Shaping an antibody against a DUF4911 protein

The target is a DUF4911 domain-containing protein from Planctomycetota, possibly a single domain of it. The site spans a helix, the loop that follows it and part of a neighbouring strand.

Target sequence: MEFQTVGQEKDRFYSRLSMIPGIRPMPSVGDWILLQVARPAEVARRVARKFDATIISVPRHVDGAVRVTVRDPKTNERLLRTLREAVA

Starting antibody Fv: VH: QVQLQQSGGGSVKPGGSLKLSCSASGFSITDYLMSWVRQTPEKRLEWVASMTPQGTTHYPDTVKGRFTISRDTVKNIVYLQMSSLRSEDTAMYYCVRLNWRSSYWGQGTTVTVSS VL: DVLLTQTPLSLPVSLGEQASISCRSSQSLVDRFSNNFFEWYLQKPGQSPKLLIYKISDRASGVPDRFSGSGSGTDFTLKISRVEAEDLGIYYCFQRQYGYLTFGGGTKLEIK

Here is the predicted structure of the unmutated complex.
């Protein structure tokens, strides 16, 4: 059963991210979201310890940001908790 | 299908209280910023309350201490408890779900505060 | 607090002509990572307000391409290239910072 689209989960994930203090998401087209955070390399390292290598990266061409991949709802819930802790 | 169904409006005297309800379907109210916005008889839109996914609440000074936004996450309902009502609170009250590229508004609920 | 000042308050136009509505913000809205997005809403008679333009210039789903938004910093504009009868109503500019919302005072679009 295909009850939701990637777009629906991305919108939900974006909505949750936008309400975390210390995180400022940027709207995007793909299956990822850019997040402005204070210490992107540190945030990326803290998140990467709990996920696979493709979940988060530090983009070369955007200062002060990390790039996170939009996954399934359960993974995104873990990511939300991890990101909240990482930026605290 | 996202829907916001409102109820609970009516007429009260100054100093009275009312509780508005907003029943949401097609999404979880804990995933979005939920807000109450009112439209005055002069057609101004005024924000009166917000609740974040985490349950943090925000109010403008005009209603702070008199209005309380709350929710029932099991029934998926957002509430606005209004107390110490004044004539200037007379308006059409809307429940609103906000996100970056979409906005869903309930049908509106009329509140009239008059002697 | 962000304040939005909308002009004009009433805008009579002829069908088929261009309409232009201005909104000025008391604070700059230029940060690409900002959660305080700038939007335009249309409320047609007897309806709830509906999102017309988000992120300054992006049309919401189902909005015809005769609607365009532009602006930067503190000055924003909504244009309707060829006004149709279905465009009548009250237009509001809007911004949001986190859980705080601000609306402009509204512009009533009406036919001459």
């Amino acid at each position: 059963m295909e009850f939701q689209t990637v777009g629906q989960e991305k919108d939900r994930f974006y909505s949750r991210l936008s309400m975390i203090p210390g995180i400022r998401p940027m709207p995007s087209v793909g299956d990822w979201i850019l997040l402005q955070v204070a210490r992107p390399a540190e945030v990326a390292r803290r998140v990467a310890r709990k996920f696979d290598a493709t979940i988060i990266s530090v983009p070369r061409h955007v200062d002060g940001a990390v790039r996170v991949t939009v996954r399934d709802p359960k993974t995104n819930e873990r990511l939300l908790r991890t990101l909240r802790e990482a930026v605290a | 299908q996202v829907q916001l169904q409102q109820s609970g409006g009516g007429s009260v005297k100054p100093g009275g209280s009312l509780k508005l309800s907003c029943s949401a379907s097609g999404f979880s109210i804990t995933d979005y910023l939920m807000s109450w916005v009112r439209q005055t008889p002069e057609k101004r839109l005024e924000w009166v309350a917000s609740m974040t996914p985490q349950g943090t609440t925000h109010y403008p000074d005009t209603v702070k201490g008199r209005f309380t936004i709350s929710r029932d996450t099991v029934k998926n309902i957002v509430y606005l408890q209004m107390s110490s009502l004044r004539s200037e609170d007379t308006a059409m009250y809307y429940c609103v779900r906000l996100n970056w590229r979409s906005s869903y508004w309930g049908q509106g609920t009329t509140v009239t505060v008059s002697s | 607090d962000v304040l939005l000042t909308q002009t004009p308050l009433s805008l009579p136009v002829s069908l088929g002509e261009q309409a232009s509505i201005s909104c000025r913000s008391s604070q700059s809205l230029v940060d690409r990572f900002s959660n305080n997005f700038f939007e335009w809403y249309l409320q047609k008679p007897g309806q709830s307000p509906k999102l017309l333009i988000y992120k300054i210039s992006d049309r919401a789903s189902g909005v015809p391409d005769r609607f365009s938004g532009s602006g930067s910093g503190t000055d924003f504009t909504l244009k309707i290239s060829r006004v149709e009868a279905e465009d009548l109503g009250i237009y509001y500019c809007f911004q949001r910072q986190y859980g705080y919302l601000t609306f402009g005072g509204g512009t009533k679009l009406e036919i001459k």

Every structure here is modelled, and every binding outcome is a prediction rather than a measurement. Numbering runs sequentially along each chain.

At the start, heavy-chain loops meet the target helix from D11 to M19, while the light chain reaches target R24 and P27. Each step is compared with the baseline, the best design so far.

Q: What does heavy-chain T30A, in CDR-H1, do?

A: It scores below the baseline and is dropped. Threonine and alanine both only graze target R16, so the contacts do not explain the loss.

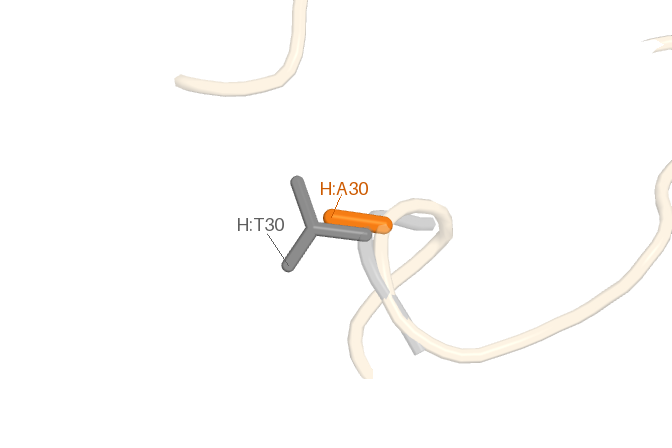
Heavy-chain T30A, with the old side chain gray and the new one orange; target residues, blue in other close-ups, are too distant to be drawn. Only one of the repeated predictions is pictured each time, with dashes for its possible hydrogen bonds; some don't hold up in repeat predictions, and the text doesn't count them.

Q: How about heavy-chain Y32N, in the same loop?

A: This swap is expected to hurt badly. The tyrosine lies against target R12 and S15, and with asparagine the antibody cannot be placed reliably. A small amide probably cannot replace the broad surface that the ring offers the helix.

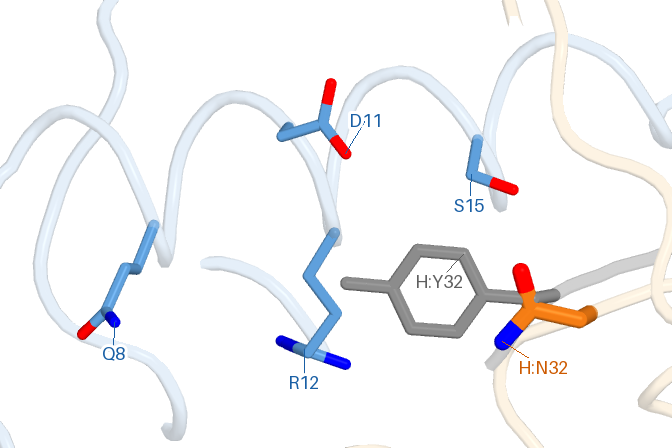
Heavy-chain Y32N beside target Q8, D11, R12 and S15.

Q: What happens with heavy-chain N99R, in CDR-H3?

A: It scores far below the baseline. The asparagine hydrogen-bonds to the backbone of target D11 and rests against S15. Arginine might seem a natural partner for the acidic D11, but it yields no trustworthy complex, perhaps because it is too long for a position so close to the helix.

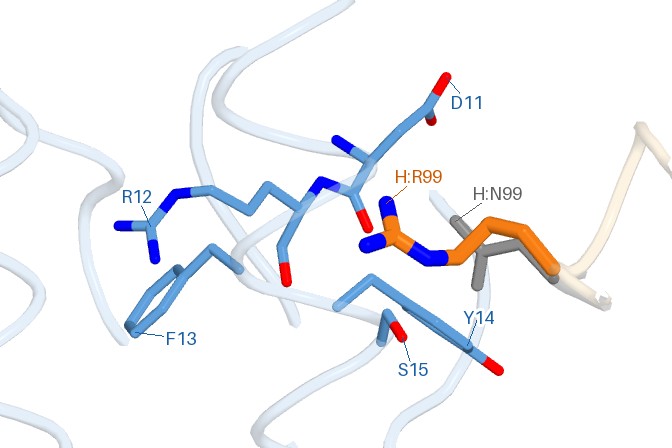
Heavy-chain N99R, laid onto the earlier pose, with target D11 through S15.

Q: Suppose heavy-chain T30D and Y32S come together with light-chain S34D?

A: The combination scores far below the baseline, which remains the starting design. Heavy-chain T30 and light-chain S34 only brush target R16 and R24, respectively, and the variant's placement is too uncertain to show whether the new acids reach those arginines. Losing the heavy-chain Y32 ring again is a plausible cause, though this step does not isolate it.

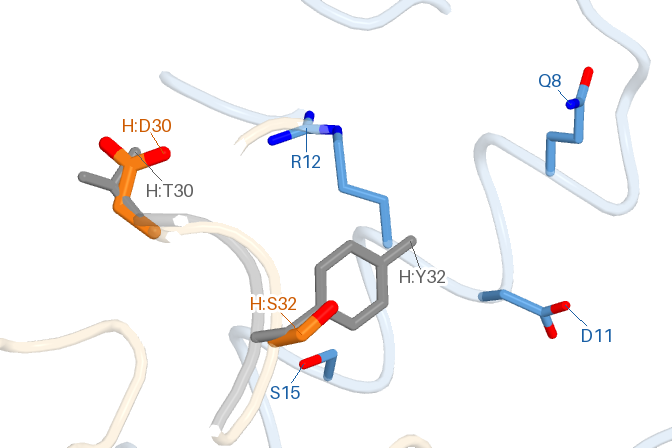
Heavy-chain Y32S and T30D, laid onto the earlier pose, near target D11, R12 and S15.

Q: What comes of light-chain D31S, F33Y and S34D, all in CDR-L1?

A: They are expected to help, and all three enter the baseline. Light-chain position 31 trades a salt bridge with target R24 for a hydrogen bond from its own backbone. The ring at 33 moves from target R24, M26, L34, Q36 and V62 to Q36, V37 and A38, while the new aspartate only skims R24, as the serine did.

The heavy chain also rearranges around target D11: its Y32 and N99 gain hydrogen bonds and its R97 a salt bridge, replacing bonds from its W100 and R101. The benefit may come from this broader reseating, and no single swap can take the credit here.

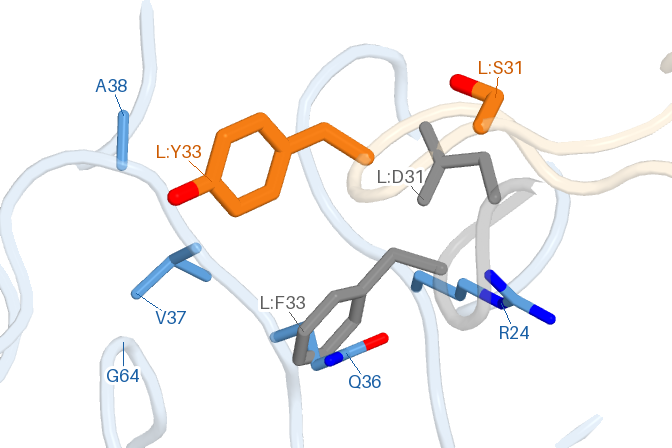
Light-chain F33Y and D31S near target R24, Q36, V37 and A38, with the old binder laid onto the new pose.

Q: Where do light-chain Y33F, D34G and Q97Y lead?

A: To a design that scores below the baseline. The ring at light-chain 33 loses its hold on target Q36, V37 and A38, and neither the glycine nor the new CDR-L3 tyrosine makes a lasting contact. The newly gained heavy-chain bonds to target D11 also disappear, suggesting that the two ends of the interface are coupled.

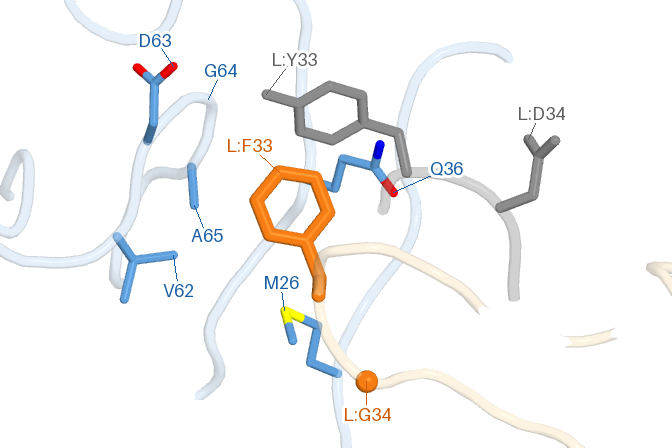
Light-chain Y33F and D34G near target M26, Q36 and V62, with the old binder laid onto the new pose.

Q: What if heavy-chain W100Y joins light-chain R96V and G99L?

A: Together they are expected to hurt a great deal. In the baseline, the CDR-H3 tryptophan leans on target Y14 and P27, while both CDR-L3 residues lie at the fringe of M19. A smaller ring or a crowding leucine could be responsible, but there is no dependable model of the complex to tell them apart.

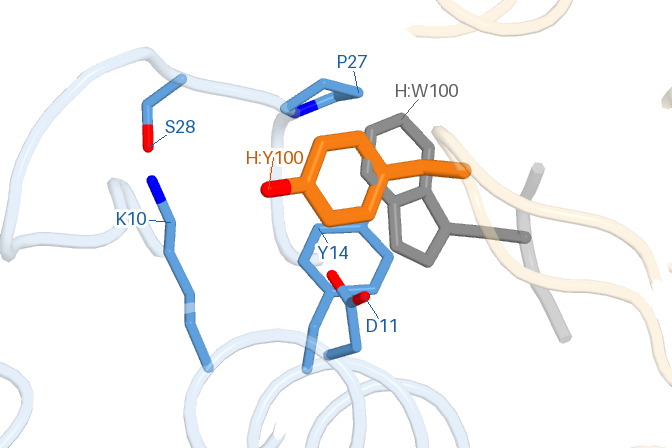
Heavy-chain W100Y with target D11, Y14 and P27.

Q: And heavy-chain W100Y with light-chain Y33V and Y98V?

A: This set also scores far below the baseline. Tyrosine at heavy-chain 100 still meets target Y14 and P27, but light-chain V33 no longer reaches target Q36, and light-chain V98 only grazes target M19 where tyrosine covered M19 and P21. The antibody shifts as well. Valine may be too short to stand in for these rings, although the blame cannot be divided among the swaps.

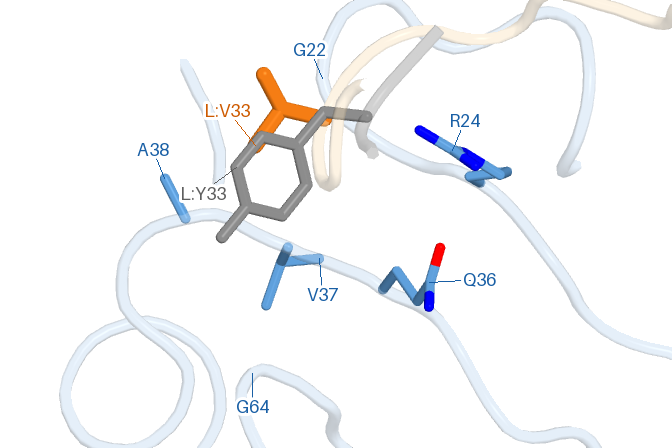
Light-chain Y33V beside target Q36, V37 and A38.

Q: What does light-chain Y33F do alone?

A: It is expected to hurt, so tyrosine stays. Phenylalanine still sits against target Q36, V37 and A38. Across the interface, however, heavy-chain Y32, R97 and N99 give up bonds to target D11, and heavy-chain W100 and R101 take over as at the start. The hydroxyl therefore appears to matter, possibly by influencing how the whole antibody sits.

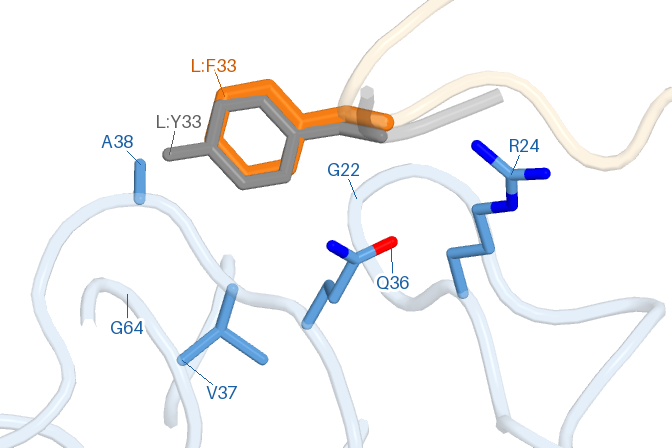
Light-chain Y33F among target G22, R24, Q36, V37 and A38.

Q: How do heavy-chain Q54D and light-chain Y33F and G99Y fare together?

A: They score about level with the baseline, which is kept. Neither the CDR-H2 aspartate nor the CDR-L3 tyrosine holds a target contact. The antibody moves, bringing light-chain F33 against target R24, P25, M26 and Q36 and light-chain R32 against M26. This alternative seating may offset the missing hydroxyl.

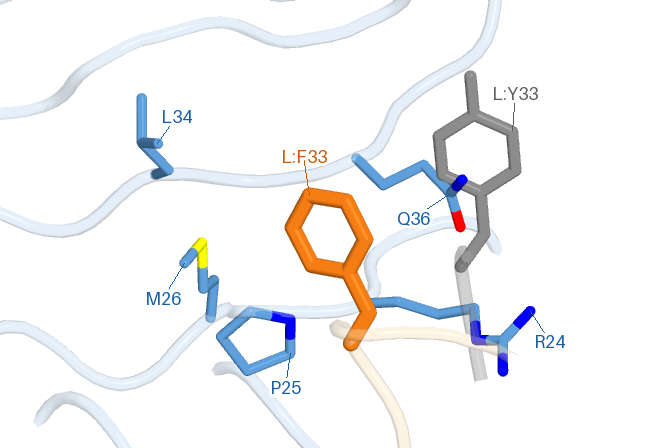
Light-chain Y33F near target R24, P25, M26 and Q36, with the old binder laid onto the new pose.

Q: What about heavy-chain Y32E and P53A with light-chain Y33F?

A: The result scores far below the baseline and has no reliable placement. In the baseline, heavy-chain Y32 hydrogen-bonds to target D11 and touches S15, while heavy-chain P53 fits against target R16 and M19. Glutamate removes the ring and could repel D11, in keeping with the other losses at position 32, but the accompanying swaps may contribute.

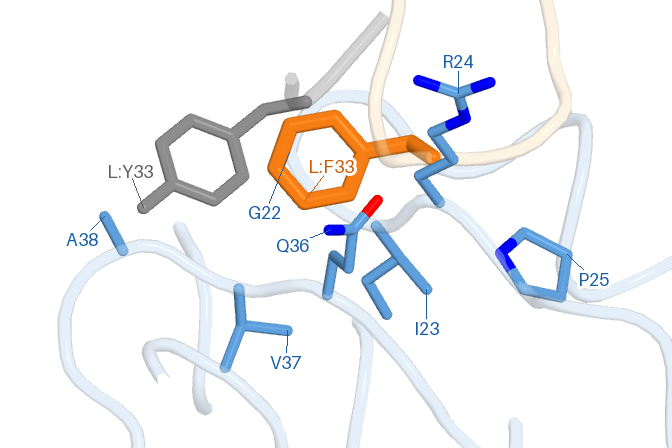
Light-chain Y33F, laid onto the earlier pose, near target G22, I23, Q36 and A38.

Q: What follows from heavy-chain D31N with light-chain R32L and Y98H?

A: These swaps are expected to hurt severely. Heavy-chain D31 forms salt bridges with target R12 and R16, light-chain R32 forms one with target D63, and light-chain Y98 covers target M19 and P21. The variant gives no credible complex. Removing complementary charges from both chains is a likely reason, though the smaller ring may also play a part.

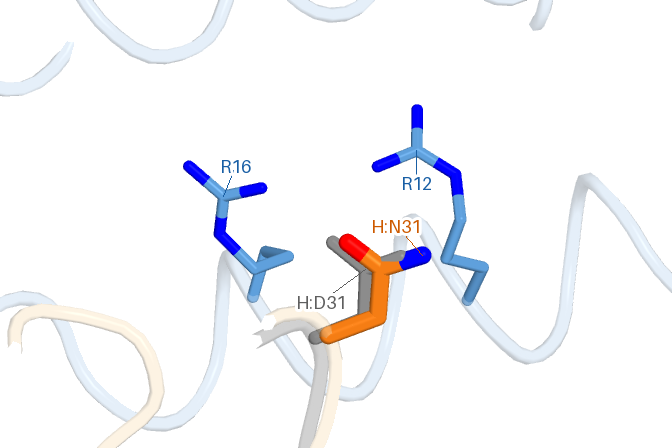
Heavy-chain D31N, laid onto the earlier pose, with target R12 and R16.

Q: What is the effect of light-chain R96W, in CDR-L3?

A: It scores above the baseline and is carried forward. The arginine only brushes target M19, the tryptophan makes no persistent target contact, and heavy-chain R97 and N99 each lose a bond to target D11. The contacts do not explain the gain; better packing within the antibody is one guess.

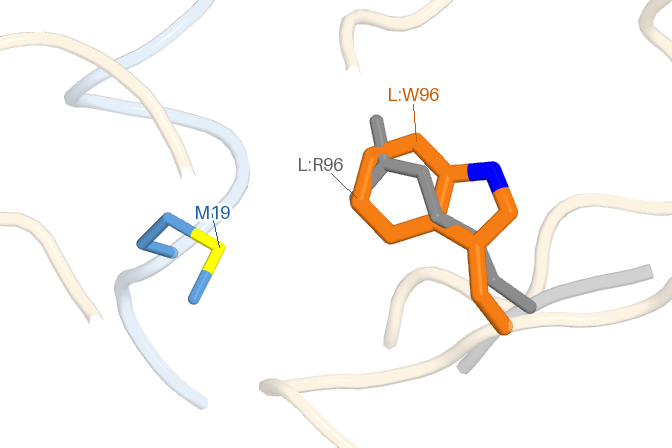
Light-chain R96W near target M19.

Q: How does light-chain D34G fare on its own?

A: It scores far below the baseline, so aspartate stays. In this baseline, light-chain D34 hydrogen-bonds to the backbone of target G22, whereas glycine merely skims R24. Light-chain Y33 also loses touch with G22, and the heavy-chain bonds to target D11 rearrange. The aspartate probably helps hold CDR-L1 in place, which a flexible residue with no side chain would do poorly.

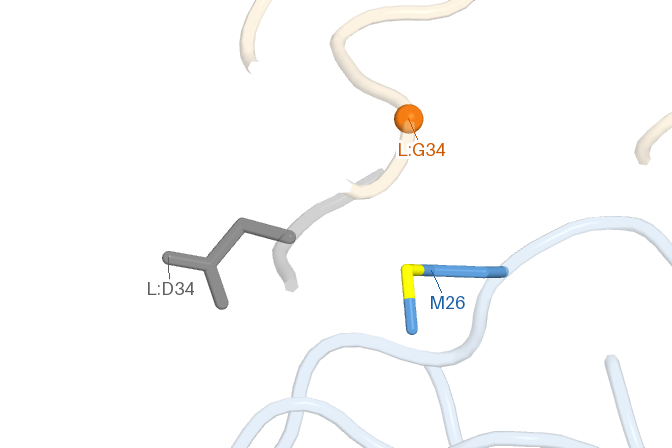
Light-chain D34G near target M26, with the old binder laid onto the new pose.

Q: What does light-chain Y98K bring?

A: The swap is expected to hurt and is left behind. Tyrosine lies across target M19 and P21, which lysine hardly reaches. Those nonpolar side chains seem to suit a broad ring better than a flexible, charged chain, a reading consistent with the earlier combinations containing valine or histidine here.

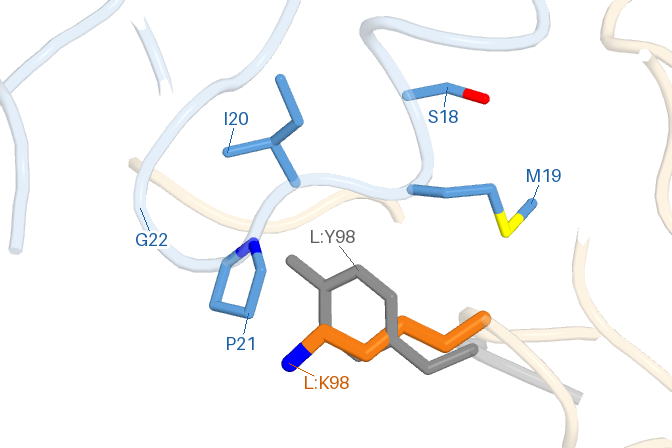
Light-chain Y98K beside target M19, I20 and P21.

Q: And light-chain N35S, in CDR-L1?

A: It scores above the baseline and is adopted. Asparagine hydrogen-bonds to the backbone of target S18 and I23 and touches S18 and R24, while serine keeps only the packing against S18. In exchange, the backbone of light-chain R32 bonds to target R24, light-chain Y98 bonds to the backbone of target I20, and heavy-chain L33 meets target M19. The smaller residue may let its neighbours settle closer.

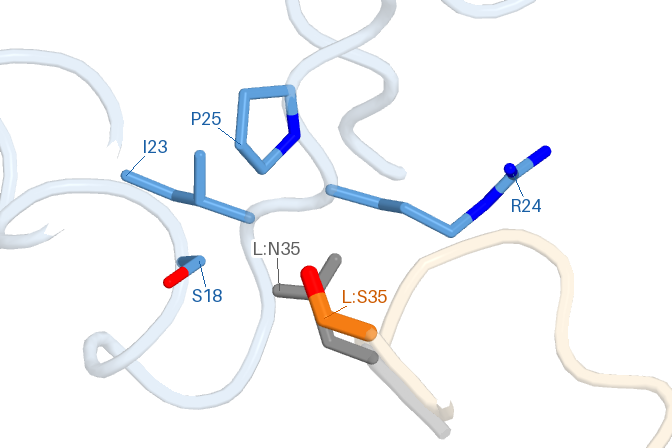
Light-chain N35S beside target S18, I23, R24 and P25.

The best design overall is the one with light-chain D31S, F33Y, S34D, N35S and R96W and an unchanged heavy chain. It scores far above the start, and its interface is predicted with confidence.

Final sequences: VH: QVQLQQSGGGSVKPGGSLKLSCSASGFSITDYLMSWVRQTPEKRLEWVASMTPQGTTHYPDTVKGRFTISRDTVKNIVYLQMSSLRSEDTAMYYCVRLNWRSSYWGQGTTVTVSS VL: DVLLTQTPLSLPVSLGEQASISCRSSQSLVSRYDSNFFEWYLQKPGQSPKLLIYKISDRASGVPDRFSGSGSGTDFTLKISRVEAEDLGIYYCFQWQYGYLTFGGGTKLEIK

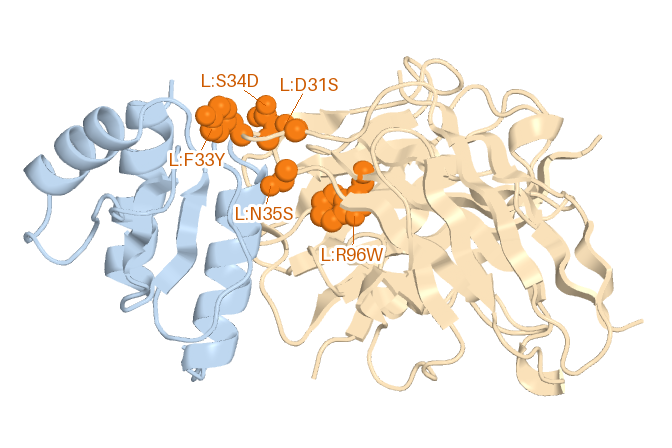
The whole final complex, with the target pale blue, the binder pale orange and the side chains that differ from the start as orange spheres.

So what does this target want from a binder? Along its helix, the predictions favor an acid at heavy-chain 31 facing target R12 and R16, with tyrosine at heavy-chain 32 and a compact asparagine at 99 engaging target D11 and S15. Heavy-chain L33, T52 and P53 gather around target M19, and heavy-chain W100 covers target Y14 and P27, though no step isolates their contributions or that of the acid.

Along the target's loops and strand, the predictions favor light-chain tyrosines at 33 and 98 for broad packing, an aspartate at 34 to bond with the backbone of target G22, and a small serine at 35. The favored design also pairs light-chain R32 with target D63 and carries tryptophan at light-chain 96, just off the interface. The predictions argue against shrinking the contacting tyrosines, dropping the hydroxyl at light-chain 33 alone, placing arginine at heavy-chain 99 or glycine at light-chain 34, and, less certainly, removing the charges that face target R12, R16 and D63.